# Editing a minibinder against a nuclear transport factor 2 family protein

The binder covered a mostly helical patch on a nuclear transport factor 2 family protein from Pseudomonadota, where exposed hydrophobic side chains lay among charged and polar ones. All structures and binding effects described here were computed, not measured.

Target sequence: MMSKWRWLLTTICAGCSGLLLAAEPDWQAQLRAQADRWDKAIVARQATEIEANMSEDFRQIDSAGGTRDGQAFLVAILDPKLQIDPYTVEDFDIRRYGDVALLSGRTQMTGHYDGAAFSSHYRYIDVYALQDGQWRVVSVQITPVRE

Starting binder, 78 residues: NEEEEEDEEAVLTAMVEFYRLSEETIKKGEATPEVVKIFEEAFQELDDFMKKKGVSKGLYRLAHRIMQRQIDKLKEKL

Here is the predicted structure of the unmutated complex.
Amino acid sequence: MMSKWRWLLTTICAGCSGLLLAAEPDWQAQLRAQADRWDKAIVARQATEIEANMSEDFRQIDSAGGTRDGQAFLVAILDPKLQIDPYTVEDFDIRRYGDVALLSGRTQMTGHYDGAAFSSHYRYIDVYALQDGQWRVVSVQITPVRE
Amino acid sequence: NEEEEEDEEAVLTAMVEFYRLSEETIKKGEATPEVVKIFEEAFQELDDFMKKKGVSKGLYRLAHRIMQRQIDKLKEKL
């Protein structure tokens, strides 16, 4: 993911711990890394890692306007017929409003479902909430991108 | 290892099928005591498989929770 590469290239701040020169806030760096791990866990179908990032009241809104709760979402992405290729995020944006953060980006996702190739270009928003010191994704929504 | 990956894939496959069949049963209003018993037996068989093979605690808890919720939903429709 291109924005995460730029983050990794920033200088670590030495003044706080002698180890870090950061160009962005600690909460932002943490949440970017957490979202990246979630994306990778989804591609790898790592069921418990995927669920651990989600709130109990998680909800997905899909491109057709349908909704899935967290259990329905997990079943859909853990389906053995689904194979998602590794993907990157373009135009990544992260905004924080108190204990809520809005993560958005644009993805060209490819893969196979039941042997049939698919390609999907969408802009997403993932809403995270901070509860008891832990960020959890509470809502995800995608909108198809037209060129 | 390969054997552990195959066992966990089998659990995921069974869990997904269980969820979809139970959701379809609920949506169609086809829950009966006899149908619920079939789902309960399938749940027991998968639970036994997971314990015998020693799948990860995380996968066991996830699959068990999903299947138990579906059983509860089926019984609510009786």

The binder's first helix lay against the target's Ala72, Val75, Leu78, Asp79 and Pro80 and reached Arg45. Its third helix met the target's Ala47, Glu51, Asp69 and Gln71. Each step was compared with the parent, meaning the best design up to that point.

## Around the target's Gln71 and Val75

Step 1 put valine in place of the binder's Ile66, which rested against the target's Gln71. Predicted binding was essentially unchanged, so the parent stayed. Valine kept that contact and also reached the target's Val75, suggesting that either branched hydrophobic residue fitted here.

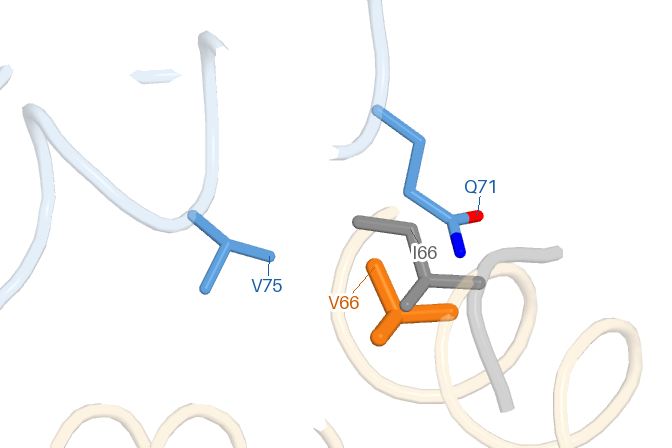
Valine in place of Ile66 near the target's Gln71 and Val75, with the old side chain gray, the new one orange and target residues blue. These views use one predicted model apiece and draw its polar contacts as dashes; the description keeps to bonds found in a majority of the models.

Step 2 tried tyrosine in place of the binder's Arg20, which formed a salt bridge with the target's Asp79. The model showed an improvement, and this became the parent. Tyrosine gave up the bridge and lay against the target's Val75. Covering a hydrophobic side chain with a ring may have been worth more than an exposed ion pair, for which water competes.

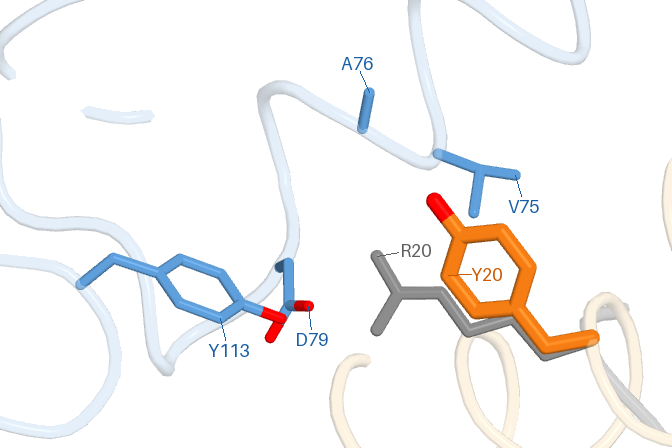
Tyrosine in place of Arg20, with the target's Val75, Ala76, Asp79 and Tyr113.

Step 3 introduced tyrosine in place of the binder's Gln70, a hydrogen-bond partner of the target's Gln71 in this parent. The predicted verdict was greatly reduced binding, and the edit was dropped. The ring only grazed Gln71, which lost its contact with the binder's Tyr19 and bonded to the binder's Arg69 instead. A bulky ring probably suited this polar spot less than a flexible amide did.

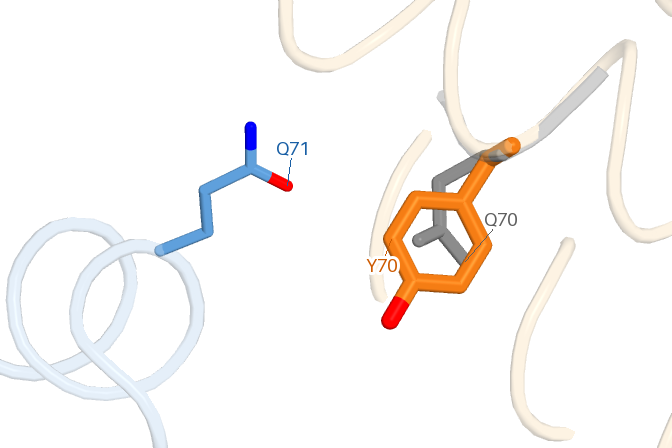
Tyrosine in place of Gln70, beside the target's Gln71.

## Near the target's Arg45 and Glu51

Step 4 placed lysine at both Leu12 and Arg65 of the binder. The leucine had touched the target's Leu78 and Pro80, and the arginine had paired with its Glu51. Predicted affinity went up, and both edits were carried forward.

Lys65 kept the salt bridge. Lys12 still leaned on Leu78 and added a hydrogen bond to the backbone of the target's Arg45, despite the nearby like charge. The binder's Glu9 regained a salt bridge to Arg45 seen in the starting design, Thr13 met Pro80 and Val16 met Leu78, while a few other packing contacts disappeared. Lysine's greasy stem and polar tip plausibly suited position 12, but neither edit was tested alone, so the credit could not be divided.

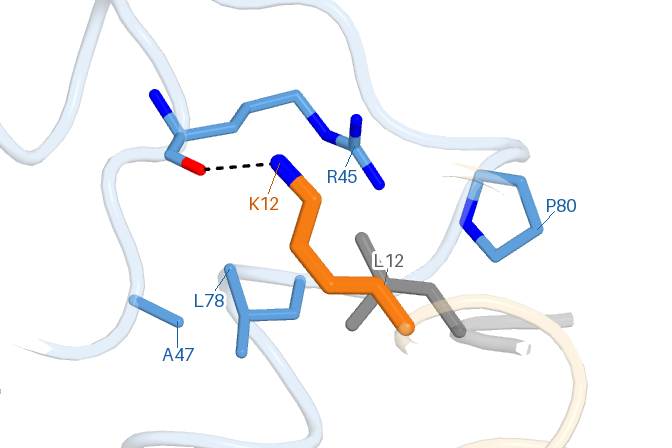
Lysine in place of Leu12, with the target's Arg45, Ala47, Leu78 and Pro80.

## The Gln71 contact and the binder's outlying positions

Step 5 combined glutamate in place of the binder's Pro33, which had no lasting target contact, with valine in place of Ile66, next to the target's Gln71. Computed affinity was similar to the parent's, and neither edit was kept. Glu33 found no partner, and valine preserved the packing. Gln71 exchanged its hydrogen bond from the binder's Arg69 to Gln70 and touched Tyr19 again, apparently an even trade.

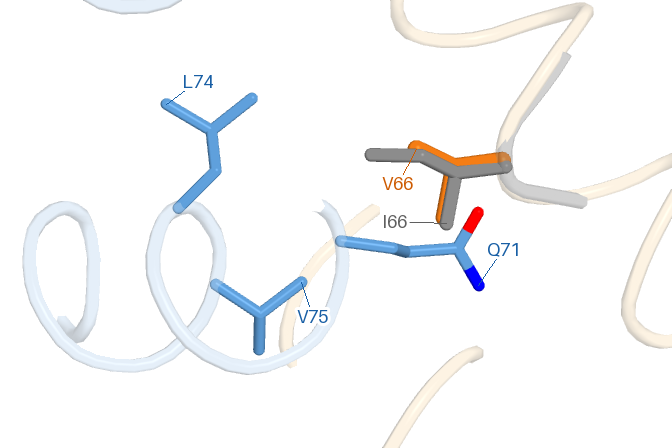
Valine in place of Ile66, with the target's Gln71, Leu74 and Val75.

Step 6 paired the same valine with glutamate in place of the binder's Lys52, also out of contact. Binding was predicted to be unchanged, leaving the parent in place. The same exchange occurred around the target's Gln71, and the charge reversal probably lay too far from the target to matter.

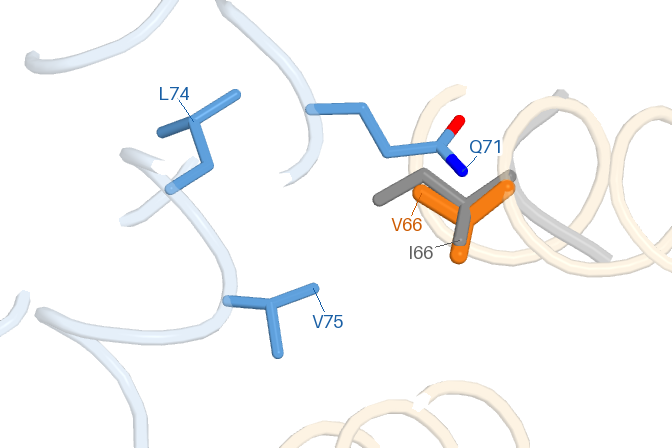
Valine in place of Ile66, near the target's Gln71, Leu74 and Val75.

Step 7 joined that valine to methionine in place of the binder's Leu21, which had no steady target partner. The model showed no real change, and both were set aside. Methionine stayed off the interface, and the exchange at Gln71 recurred. The binder's Lys65 added a salt bridge to the target's Glu56, without evident benefit.

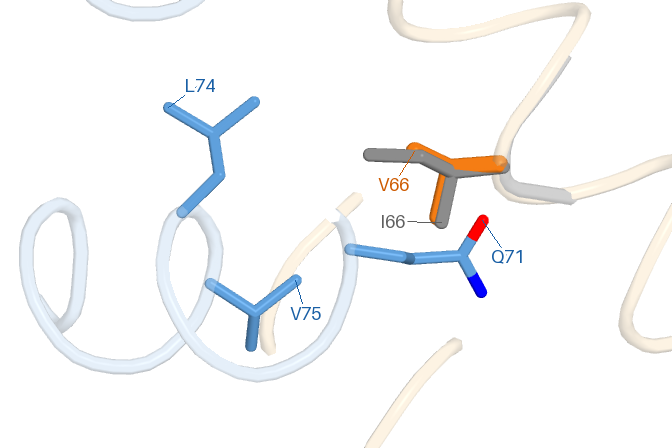
The target's Gln71, Leu74 and Val75 around valine in place of Ile66.

Step 8 tested asparagine in place of the binder's Asp7, another position outside the interface. The computed verdict was unchanged binding, so aspartate remained. Asparagine made no lasting contact either, which likely explained why losing the charge mattered little.

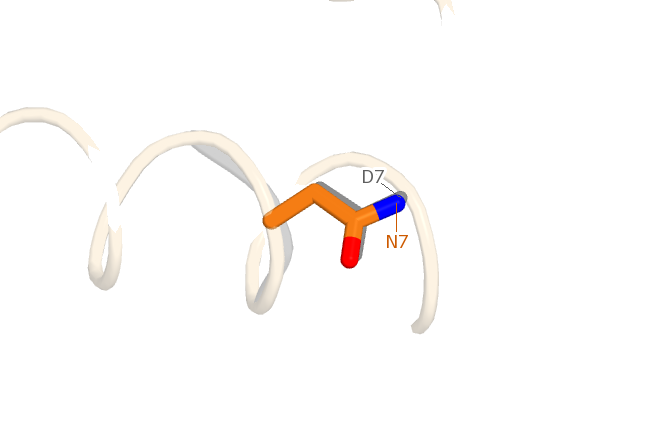
Asparagine in place of Asp7, with no target residue close enough to draw.

Step 9 put alanine in place of Phe43, on the binder's second helix and without a steady target contact. Predicted affinity stayed flat, and the edit was not kept. Alanine also stayed clear of the target. Removing a large ring can destabilize a fold, a cost this comparison might not have revealed.

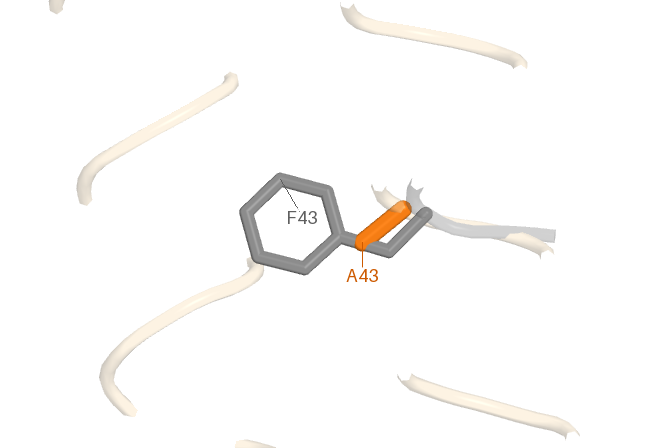
Alanine in place of Phe43, with no target residue near enough to show.

Step 10 tried valine alone in place of the binder's Ile66, against the target's Gln71. Modelled affinity was similar, and the parent stood. The packing survived while the binder's Arg69 lost its hydrogen bond to Gln71, suggesting that this bond was dispensable.

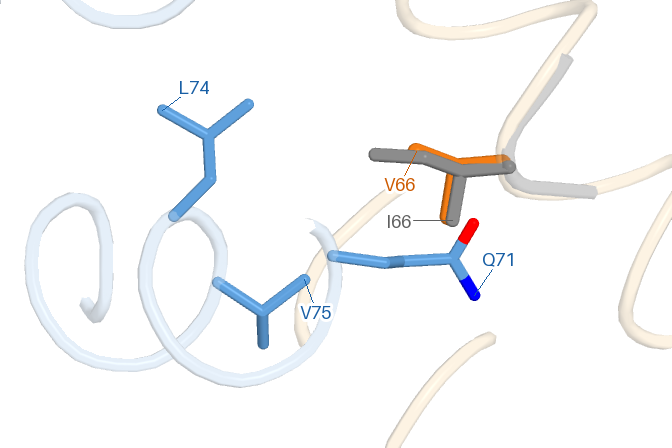
Valine in place of Ile66, shown with the target's Gln71, Leu74 and Val75.

Step 11 combined that valine with lysine in place of the binder's Arg61, which had no steady target partner. Predicted binding matched the parent's, and neither was adopted. Lysine kept the charge and found no partner, so the interface behaved much as with valine alone.

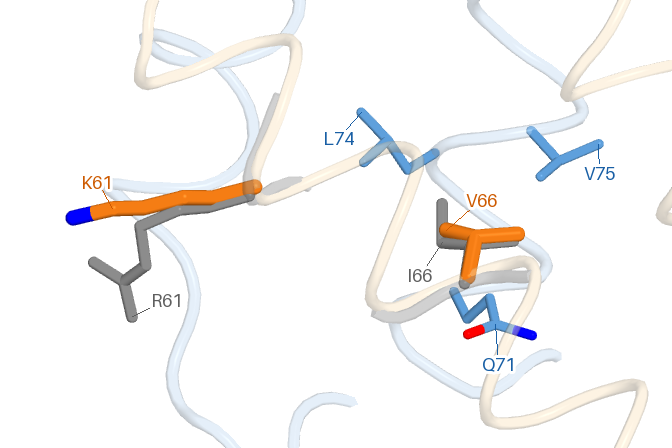
Valine in place of Ile66 and lysine in place of Arg61, with the target's Gln71, Leu74 and Val75.

Step 12 used leucine in place of the binder's Ile26, also off the interface. No change in binding was predicted, and isoleucine stayed. The contacts held, as might be expected of a conservative swap away from the target.

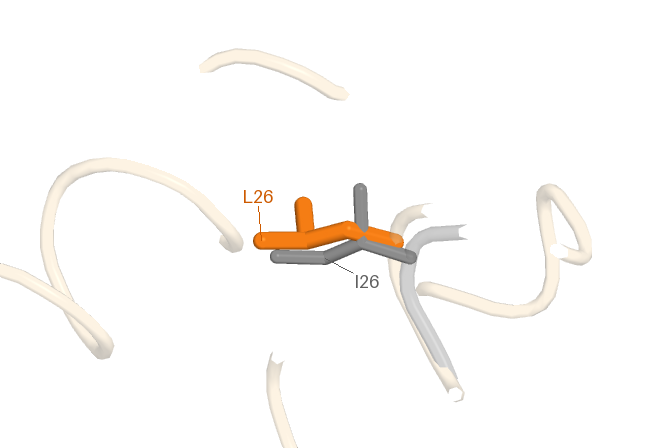
Leucine in place of Ile26, with no target residue close enough to draw.

## Beside the target's Val75 and Ala47

Step 13 put arginine in place of the binder's Tyr20, which lay on the target's Val75, together with valine in place of Ile66, beside Gln71. The predicted verdict was unchanged binding, so tyrosine stayed. Arginine restored the bridge to the target's Asp79 and valine held Gln71, while the binder's Thr13 and Val16 lost the target's Pro80. This qualified step 2: tyrosine's advantage apparently depended on the surrounding residues.

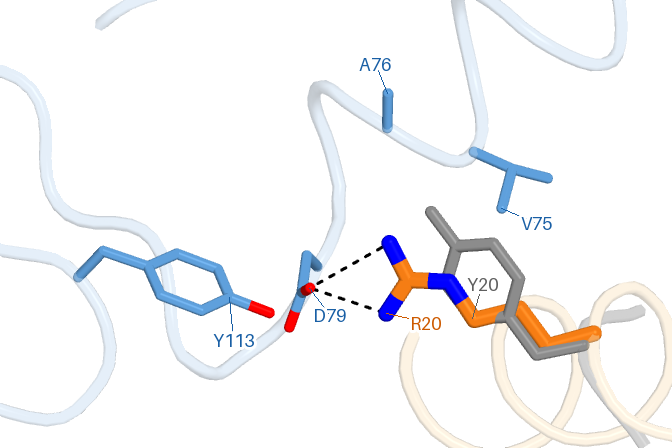
Arginine in place of Tyr20, with the target's Val75, Ala76, Asp79 and Tyr113.

Step 14 tried tyrosine in place of the binder's Leu59, which only brushed the target's Ala47 and Thr48. Computed affinity was flat, and the edit was left out. The ring settled against both residues and the binder's Lys12 reached Ala47, but Thr13 lost the target's Pro80. Gains and losses may have cancelled.

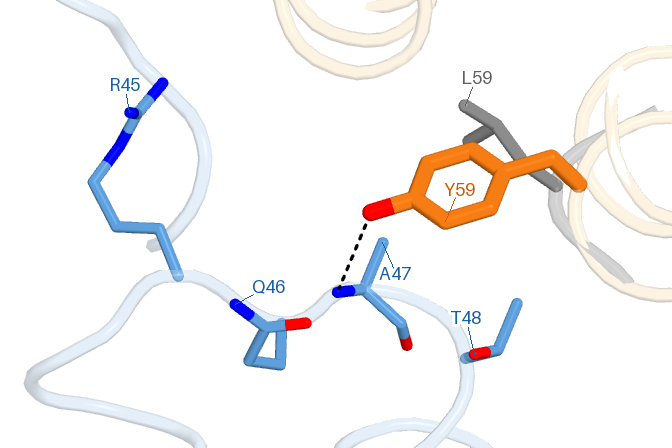
Tyrosine in place of Leu59, with the target's Arg45, Gln46, Ala47 and Thr48.

## The target's Arg45 and Asp69

Step 15 introduced threonine in place of the binder's Glu9, the salt-bridge partner of the target's Arg45. Predicted affinity was far lower, and glutamate was retained. Threonine made no lasting contact. The binder's Val16 lost the target's Pro80 and Leu62 lost Glu51, although Met15 reached Leu78. Short, neutral threonine could not replace the ion pair, and it probably left the repulsion between the binder's Lys12 and Arg45 uncompensated.

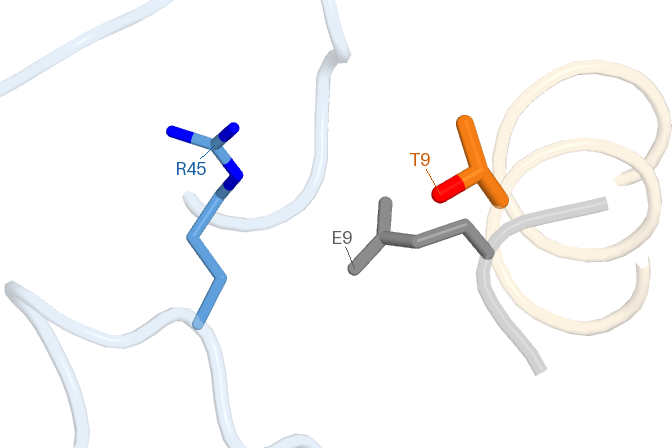
Threonine in place of Glu9, with the target's Arg45.

Step 16 placed leucine in place of the binder's Arg69, which bridged to the target's Asp69 and both touched and hydrogen-bonded to Gln71. Predicted binding weakened, and the edit was rejected. Leucine scarcely reached Gln71, and the binder's Leu62 lost the target's Glu51. Since earlier variants had shed the hydrogen bond harmlessly, the lost salt bridge and packing were the likelier causes.

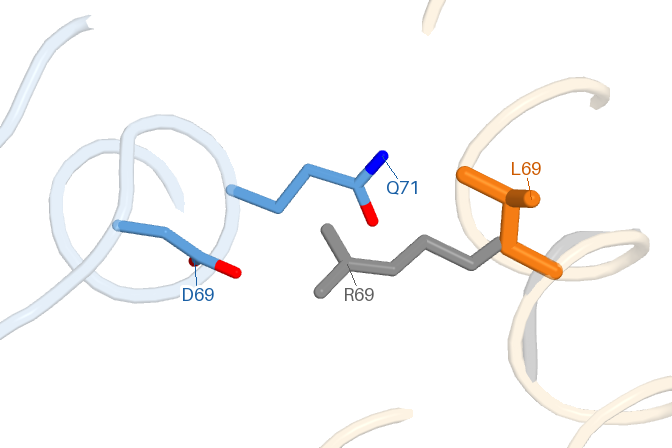
Leucine in place of Arg69, with the target's Asp69 and Gln71.

## What this surface wants

The best design was the one from step 4, carrying Lys12, Tyr20 and Lys65. It was predicted to bind far better than the start, with a confidently modelled interface.

Final binder: NEEEEEDEEAVKTAMVEFYYLSEETIKKGEATPEVVKIFEEAFQELDDFMKKKGVSKGLYRLAHKIMQRQIDKLKEKL

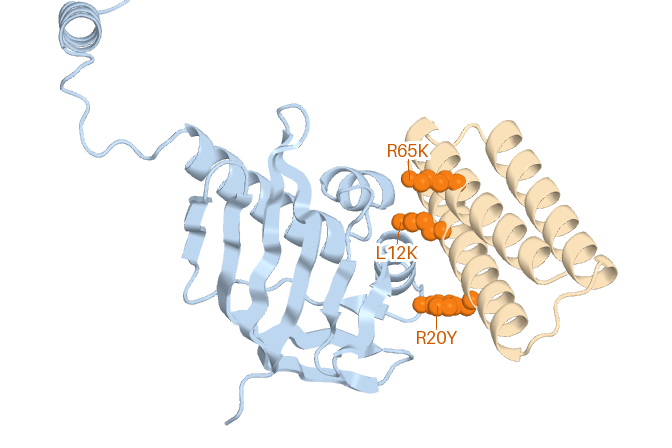
The final complex, with the target pale blue, the binder pale orange and side chains differing from the start as orange spheres.

The predictions favored a hydrophobic center flanked by matched charges. The binder's Thr13, Val16, Tyr19 and Tyr20 covered the target's stretch from Ala72 to Pro80, while Leu62 lay on its Ala47, Glu51 and Leu74. Binder position 66 accepted isoleucine or valine, and position 20 favored tyrosine, though arginine tied in a later background.

Around that center, the predictions favored an acid at binder position 9 for the target's Arg45, and arginine at 69 for its Asp69. Lysines at 12 and 65, facing the target's Arg45 backbone and Glu51 respectively, were supported only as a pair. Edits away from the interface offered no predicted gain. The changes to avoid were tyrosine at binder position 70 and shorter, uncharged side chains at 9 or 69.